User: Which surface does this antibody Fv cover on its target, a PRC-barrel domain-containing protein from Sorangium cellulosum?

Target: MRLTYEQDVRGHSVVDAEGSVIGEVEQLYLDSESMRLAGLRIKLRSEAAEVLGVQHGLFRAGFLDVPAEAIQSLGQAVVLRIQARTLLTPPVSGRPGSPS

Starting binder: VH: QVQLQQSGAEVKKPGESLKISCKGSGYSFTDSYIGWVRQMPGKGLEWMGIIYPRDSGTRYSPSFQGQVTISADKSISTAYMQWSSLKASDTAMYYCARMILGLQIKPLFEGGKNTYIWGQGTMVTVSS VL: DIQMTQSPSTLSASVGDRVTITCRASQSIVFLLAWYQQKPGKAPKLLIYQASRRQSGVPSRFSGSESGTEFTLTISSLQPDDFATYYCQQYLNLPLTFGQGTKLEIK

The two are predicted to dock like this:
């Protein structure tokens, strides 16, 4: 077992498949039936939030949720197997949102 | 329970117009995409286009751009597909579906509830 | 545009057999792939999404896997109810695209 409690993951940098640091882990999601990791909530850096079109501001951080399938490794940094821009839904004019 | 109810089968002649419907119930209609899929007799599935009912944003497959019109009336939770002039080659089964597009987070965190259901289909027959 | 090449086109098998159906994407779709089952005269039914996650109510004999741009649907022990046509679909980008389908027939 590499992780024993939240501080082993929460606050760690999140790096996409291109090596870009996009933010840090804010929260873990567990599947309540299987007790497996379902995903992560990422607190985005303002630069990444702007590029991804995620709402943010001076007093409100931008967040992005990713499923466990997008995670390559959980270590000193969380490495994603996808580029951050892959998380964008192609526009149909509005986007289906992350869970609100 | 989540349902998509499509309008009934149609028998038409070439050159006639047609509008078929897809009514959603059991969920918030503006919260998901509605896609349209054609299946010609004995053939596979072909994506035709997609609409986001909240703002009526619409994208078409290149193969169907200019051939059909996709629309929605969110006040009655209904999506539509419309032809101005049918051709015999339009003979097919037409499905609407709550279409999966891009990374899906909400169903993942809610235990994978079945939210991506299809309508029962509308058979359209166009013949002289 | 992302093309999905599905094989085989037709598969004959007996009840109790283990079968595999393969889909290959023309470019990376990461894990954004769905599998559908369709019986004659019926609408398609979602079986698997995100390459490997079973939809609610889908029997555990159905499983999906990915390796690079290749995706596999496996039925570990065929039941009579499983004879149908199966489609893969990528949902990374528009236009959404389906594989050509695999008709699974009783031998």
């Amino acid at each position: 077992m590499r992780l024993t409690y939240e501080q082993d993951v929460r606050g760690h940098s999140v790096v996409d498949a291109e090596g870009s640091v996009i933010g840090e882990v804010e929260q873990l999601y567990l599947d309540s039936e299987s007790m497996r990791l379902a995903g992560l909530r990422i607190k985005l850096r303002s630069e990444a939030a702007e590029v991804l079109g995620v709402q943010h501001g001076l007093f409100r951080a931008g967040f992005l949720d990713v499923p466990a399938e997008a995670i390559q490794s959980l270590g000193q940094a969380v490495v994603l197997r996808i580029q951050a821009r892959t998380l964008l839904t192609p526009p149909v004019s509005g986007r289906p949102g992350s869970p609100s | 329970q989540v349902q998509l109810q499509q309008s009934g089968a149609e028998v038409k002649k070439p050159g006639e117009s047609l509008k078929i419907s897809c009514k959603g119930s059991g969920y918030s209609f503006t919260d998901s995409y509605i896609g349209w899929v054609r299946q010609m007799p004995g053939k596979g599935l072909e994506w035709m286009g997609i609409i986001y009912p909240r703002d009526s944003g619409t994208r078409y497959s290149p193969s169907f751009q200019g051939q059909v019109t996709i629309s929605a009336d969110k006040s009655i939770s209904t999506a539509y597909m419309q032809w101005s002039s049918l051709k015999a080659s339009d003979t097919a089964m037409y499905y609407c579906a709550r279409m999966i597009l891009g990374l899906q987070i909400k169903p993942l965190f809610e235990g994978g509830k079945n939210t991506y259901i299809w309508g029962q289909g509308t058979m359209v027959t166009v013949s002289s | 545009d992302i093309q999905m090449t599905q094989s085989p086109s037709t598969l004959s098998a007996s009840v109790g057999d283990r079968v595999t159906i393969t889909c290959r994407a023309s470019q990376s779709i990461v894990f954004l792939l769905a599998w559908y089952q369709q019986k004659p005269g019926k609408a398609p039914k979602l079986l698997i999404y995100q390459a490997s996650r079973r939809q609610s109510g889908v029997p555990s004999r159905f499983s999906g896997s990915e390796s690079g741009t290749e995706f596999t649907l496996t039925i570990s022990s065929l039941q009579p109810d499983d004879f149908a046509t199966y489609y893969c679909q990528q949902y990374l980008n528009l236009p959404l695209t389906f594989g050509q389908g695999t008709k699974l027939e009783i031998k």

Model: It covers the strand from D65 to P67, the helical E69 and A70, nearby Y29, R81 and I82, and a proline-rich loop from T89 to G94. All structures and binding effects here are predicted rather than measured. Binder residues carry VH or VL, unprefixed residues are the target's, and numbering is sequential along each chain.

User: Does the variant with VH Y33→F, VH L108→V and VL F31→M still hold onto the target as well as before?

Model: No, it is predicted to hold on far less well. Originally VH Y33 meets V92, VH L108 meets P67, and VL F31 covers P67, E69 and A70. The variant has no reliable pose, leaving the cause open.

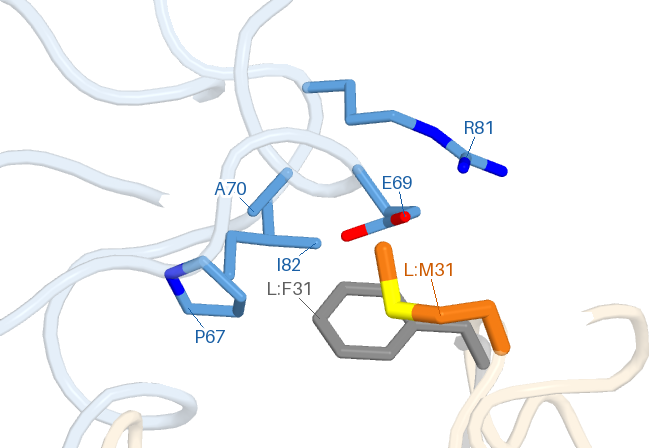
VL F31→M near P67, E69 and A70, with the old side chain gray, the new one orange and target residues blue. Here and below, any dashes link polar atoms that lie close in one sampled model; the text goes by what most predictions agree on, which may be fewer bonds.

User: Are VH L101→R and VL F31→W likely to make the binder stickier?

Model: No, the prediction is much less sticky, with no dependable placement. Arginine puts charge where leucine rests against T89 and P90, and tryptophan adds bulk near P67. Either could be responsible.

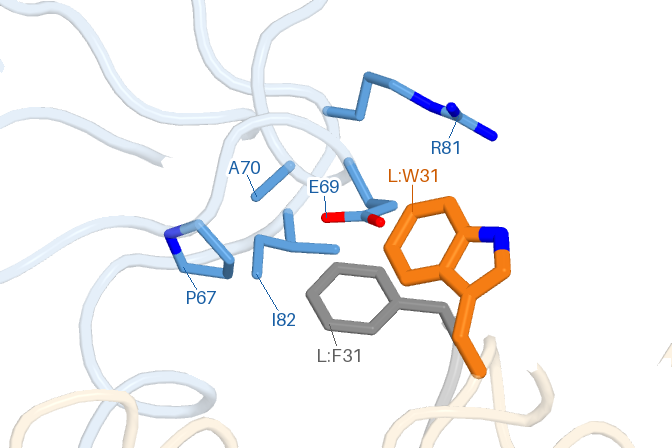
VL F31→W beside P67, E69 and A70.

User: Tighter or looser binding after VH Y33→K and VH L101→Y?

Model: Tighter, as modelled, so this becomes the incumbent, the design that further mutations build on. VH K33 still meets V92. VH Y101 keeps leucine's contact with P90 and adds a hydrogen bond to the P91 backbone, which a leucine side chain cannot offer. That may help, but the pose also shifts: VL L94 reaches V92 as VH I50 leaves it, and VL F31 reaches I82.

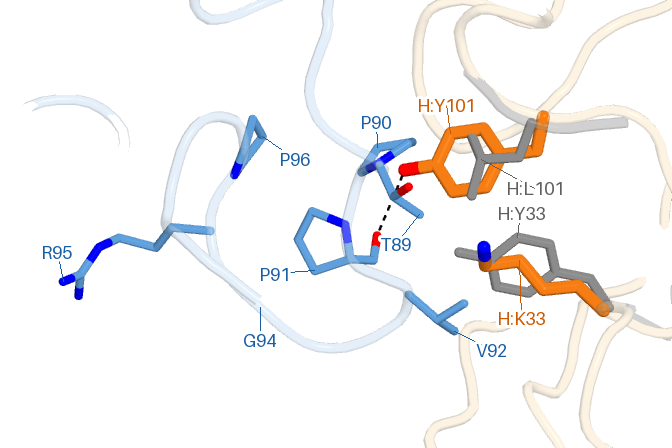
VH Y33→K and VH L101→Y along P90, P91 and V92.

User: Do VH Y101→R and VH L103→F cost us anything in binding?

Model: Yes, much of the predicted binding is lost. The step replaces the tyrosine bonded to P91 and enlarges the leucine lying against P67 and L87. Without a trustworthy pose, the contacts cannot say which matters.

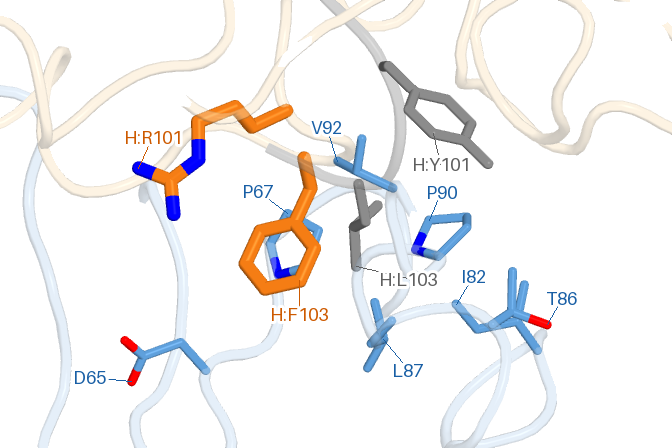
VH Y101→R and VH L103→F among P67, L87 and P90.

User: Were the binder to carry VH I50→L and VH R59→P, how would it fare?

Model: It is expected to fare far worse than the incumbent. VH R59 hydrogen-bonds to the backbone of V92 and G94, whereas proline only grazes V92. VH position 50 loses its marginal contact, and the pose moves. Proline, which donates no hydrogen bonds, may also distort CDR-H2.

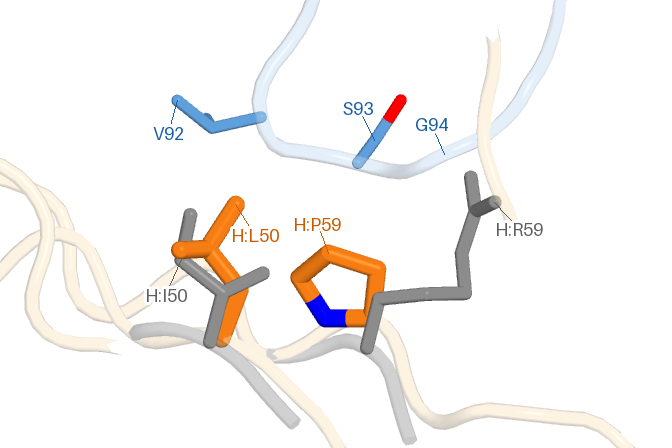
VH R59→P and VH I50→L near V92, S93 and G94.

User: Relative to the incumbent, is the variant with VH K106→R and VL S52→N a tighter or a looser binder?

Model: Far looser, by prediction. VH position 106 loses a faint touch on Y29, and VL N52 gains one on E69, which hardly explains it. Elsewhere, VH Y101 loses its bond to P91 and VL L94 leaves V92.

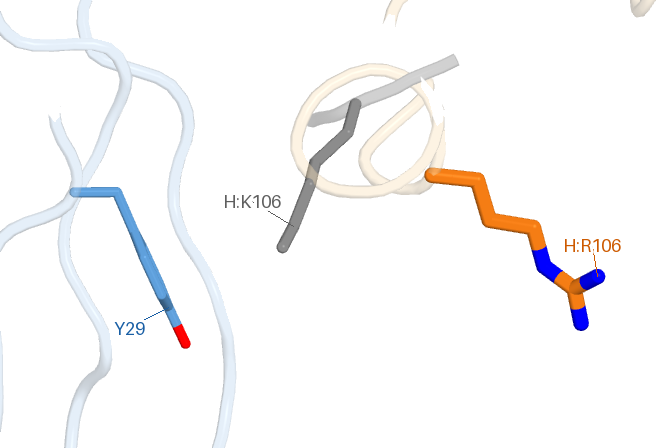
VH K106→R beside Y29.

User: With VH R59→N and VH Y101→F, does it hold on as well as before?

Model: Yes, about as well in the model, and the incumbent stays. VH N59 keeps the backbone bond to V92 but not G94, while VH F101 rests on P90 without bonding to P91. Those two bonds seem dispensable in this shifted pose, where VH I50 regains V92.

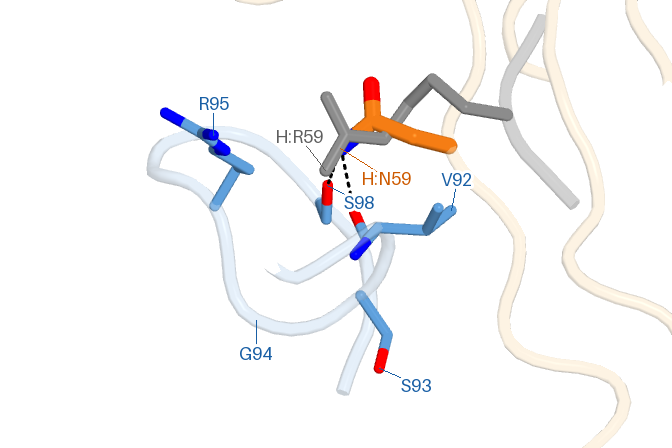
VH R59→N near V92, S93 and G94.

User: Are VH L103→A and VL F31→D likely to make it stickier?

Model: No, it is computed to be far less sticky, and its placement is uncertain. VH L103 covers P67 and L87, and VL F31 spans E69, A70, R81 and I82. Both mutations remove nonpolar surface, and aspartate may repel E69.

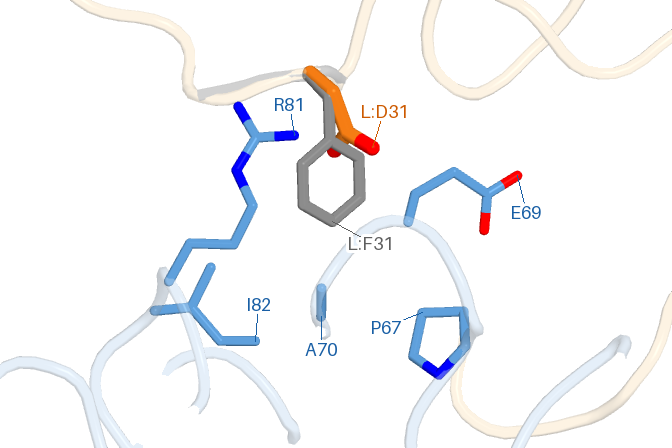
VL F31→D laid onto the incumbent's pose, near E69, A70 and R81.

User: Tighter or looser after VH G57→L and VH K106→W?

Model: Looser, the model says. VH L57 settles against V92, but VH K33, VH Y52 and VH R59 stop packing there as the pose shifts, so leucine may crowd them out. VH W106 finds no lasting partner.

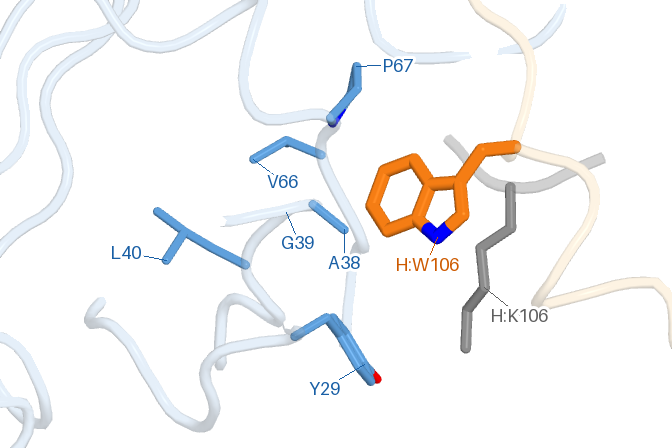
VH K106→W with Y29, A38 and V66.

User: Is there a binding cost to VH Y101→F with VH I105→G?

Model: Yes, a large predicted loss, with no reliable pose. VH I105 lies along D65, V66 and P67, and glycine removes that side chain while making the loop more flexible. Since VH F101 is tolerated in an earlier pairing, glycine is the likelier cause.

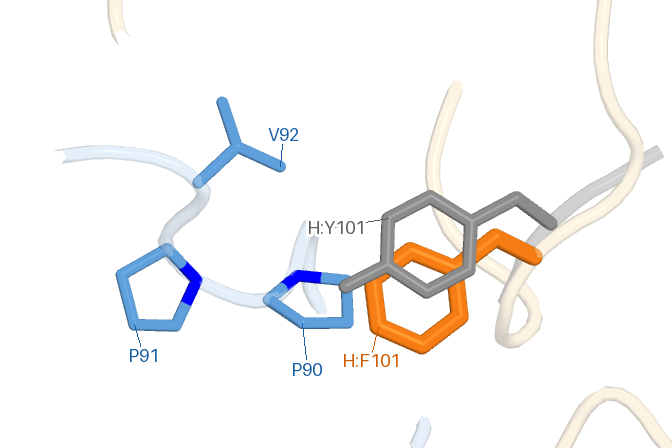
VH Y101→F beside P90, P91 and V92.

User: How would a binder carrying VH L103→F and VL Q50→N fare?

Model: Better, according to the prediction, and both mutations join the incumbent. VH F103 keeps P67 and L87 and adds I82 and T86, suggesting that the ring fills this largely nonpolar patch more fully. VL N50 preserves the hydrogen bond to E69. VH Y101 now rests on T89 and bonds to the backbone of P90 instead of P91. Neither mutation is tested alone.

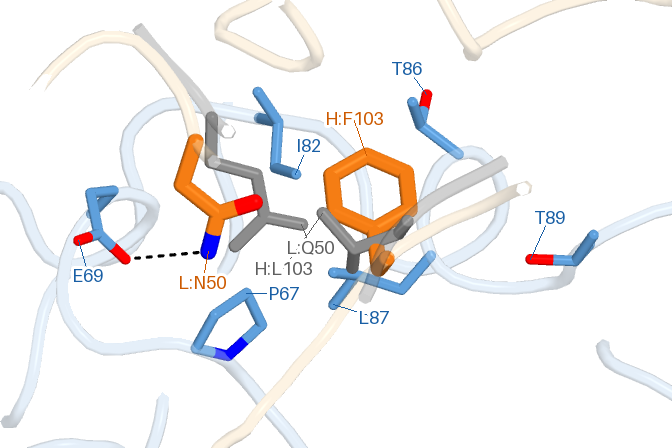
VH L103→F and VL Q50→N among P67, E69, I82 and L87.

User: Do VH R59→W and VH I105→T give a tighter or a looser binder than this incumbent?

Model: Looser, as computed. In a shifted pose, VH W59 trades arginine's backbone bonds at V92 and G94 for contact with P99 and S100. VH T105 keeps only D65, where isoleucine also reaches Y29, A38, V66 and P67. Either change could contribute.

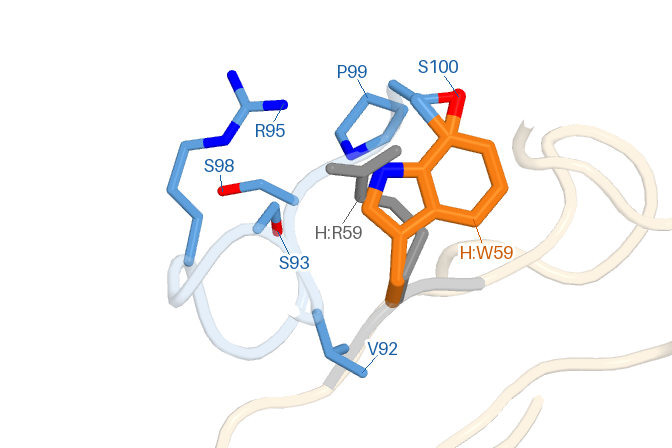
VH R59→W near V92, P99 and S100, with the old binder laid onto the new pose.

User: Does the variant with VL F31→M and VL S52→V hold on as well?

Model: No, its modelled hold is weaker. Methionine keeps E69 and A70 but gives up P67 and R81, perhaps because a flexible chain covers less than a flat ring. VL V52 leans on E69, and VH I105 loses Y29.

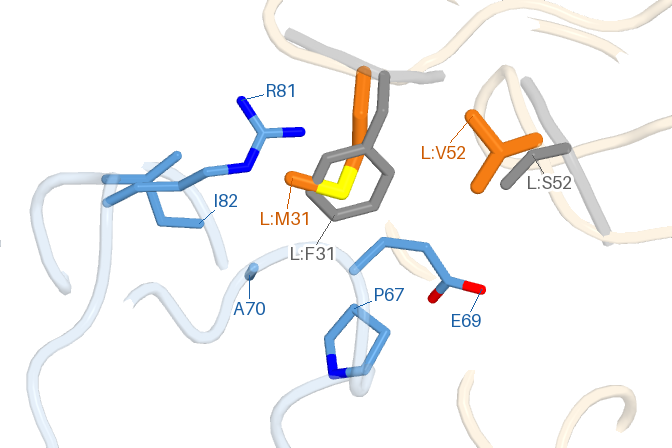
VL F31→M and VL S52→V near P67, E69, A70 and R81.

User: Might VH Y52→F and VH Q104→W make it stickier?

Model: No, it is expected to be much less sticky. VH F52 gains firmer contact with V92, while VH W104 loses glutamine's light touch on P67. The damage may be indirect: the pose moves, VH Y101 lets go of T89 and P90, and VH I50 leaves V92.

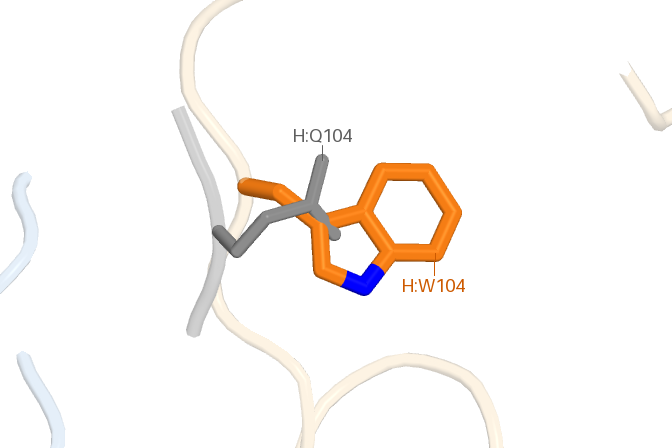
VH Q104→W, with no target residue close enough to draw.

User: Tighter or looser after VH I105→P and VL R53→S?

Model: Far looser in the prediction, with a shifted pose. VH P105 retains only D65. VL S53 hydrogen-bonds to E69 but lacks arginine's salt bridge there and its bond to the A38 backbone. Lost charge pairing and a constrained CDR-H3 are both plausible causes.

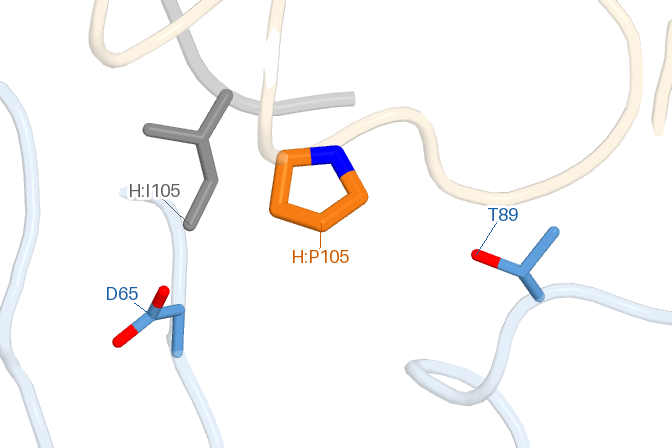
VH I105→P near D65 and T89, with the old binder laid onto the new pose.

User: Do VH K33→Y, VH I105→T and VL N50→Y cost us any binding?

Model: No, the step gains predicted binding, and all three enter the incumbent. VL Y50 exchanges a hydrogen bond to E69 for packing across P67 and E69. The restored VH Y33 meets V92, as lysine does, and VH T105 makes no steady contact in the shifted pose. The added rings may supply the gain, though no mutation is isolated.

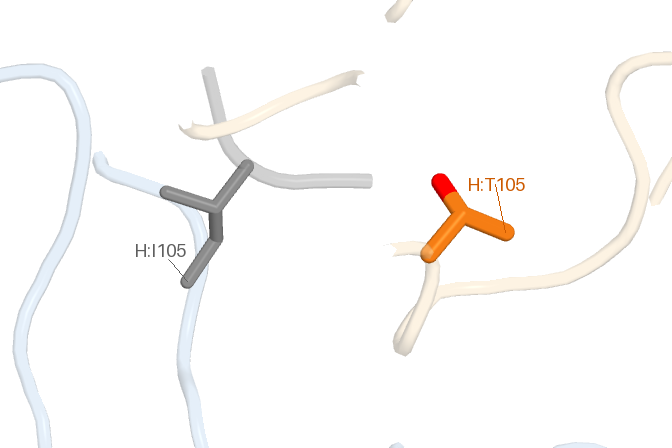
VH I105→T, with the old binder laid onto the new pose and no target residue close enough to draw.

User: Were it to carry VL F31→E and VL Y50→I, how would it fare?

Model: Far worse than the incumbent, by prediction, with no credible pose. Both rings over P67 and E69 disappear, and glutamate may be repelled by E69.

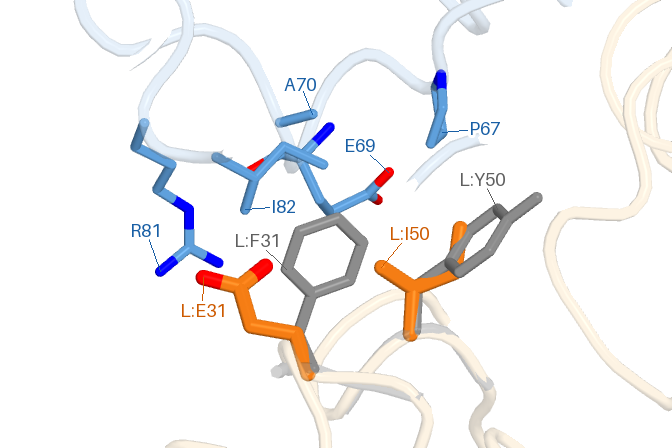
VL F31→E and VL Y50→I laid onto the incumbent's pose, near P67, E69 and R81.

User: Which design is best overall?

Model: The one that differs from the start by VH L101→Y, VH L103→F, VH I105→T and VL Q50→Y. It is predicted to bind far better, with a confidently modelled interface.

Final binder: VH: QVQLQQSGAEVKKPGESLKISCKGSGYSFTDSYIGWVRQMPGKGLEWMGIIYPRDSGTRYSPSFQGQVTISADKSISTAYMQWSSLKASDTAMYYCARMIYGFQTKPLFEGGKNTYIWGQGTMVTVSS VL: DIQMTQSPSTLSASVGDRVTITCRASQSIVFLLAWYQQKPGKAPKLLIYYASRRQSGVPSRFSGSESGTEFTLTISSLQPDDFATYYCQQYLNLPLTFGQGTKLEIK

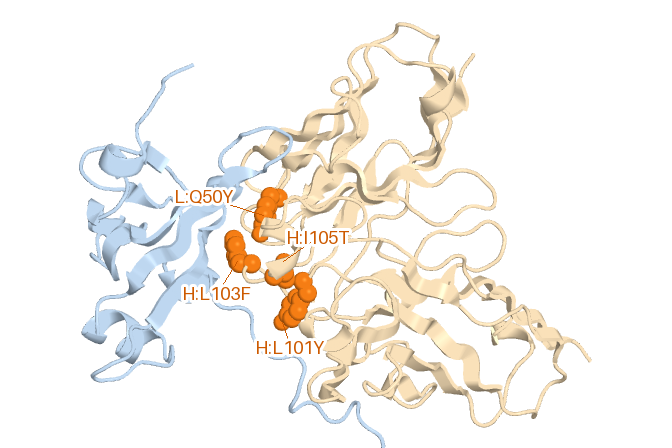
The final complex, with the target pale blue, the binder pale orange and side chains that differ from the start as orange spheres.

User: What does this target want from a binder?

Model: The predictions favor aromatic rings around P67: VH F103 reaching I82 and L87, VH F109 reaching Y29, and VL F31 and VL Y50 reaching E69. Along the proline-rich loop, they favor an uncharged ring at VH position 101, with VH Y33, VH I50 and VL L94 surrounding V92. Polar contacts complete the interface: VH Q104 bonds to the backbone of D65 and L87, and salt bridges join VL R53 to E69 and VL E66 to R81.

Because the mutations come in groups, the cautions are inferences. The predictions disfavor replacing VL F31, especially with an acid, shrinking VH position 103 and removing the charge of VL R53. In VH, they also weigh against arginine at 101, tryptophan at 104, proline at 59, and glycine or proline at 105, although threonine there can be accommodated.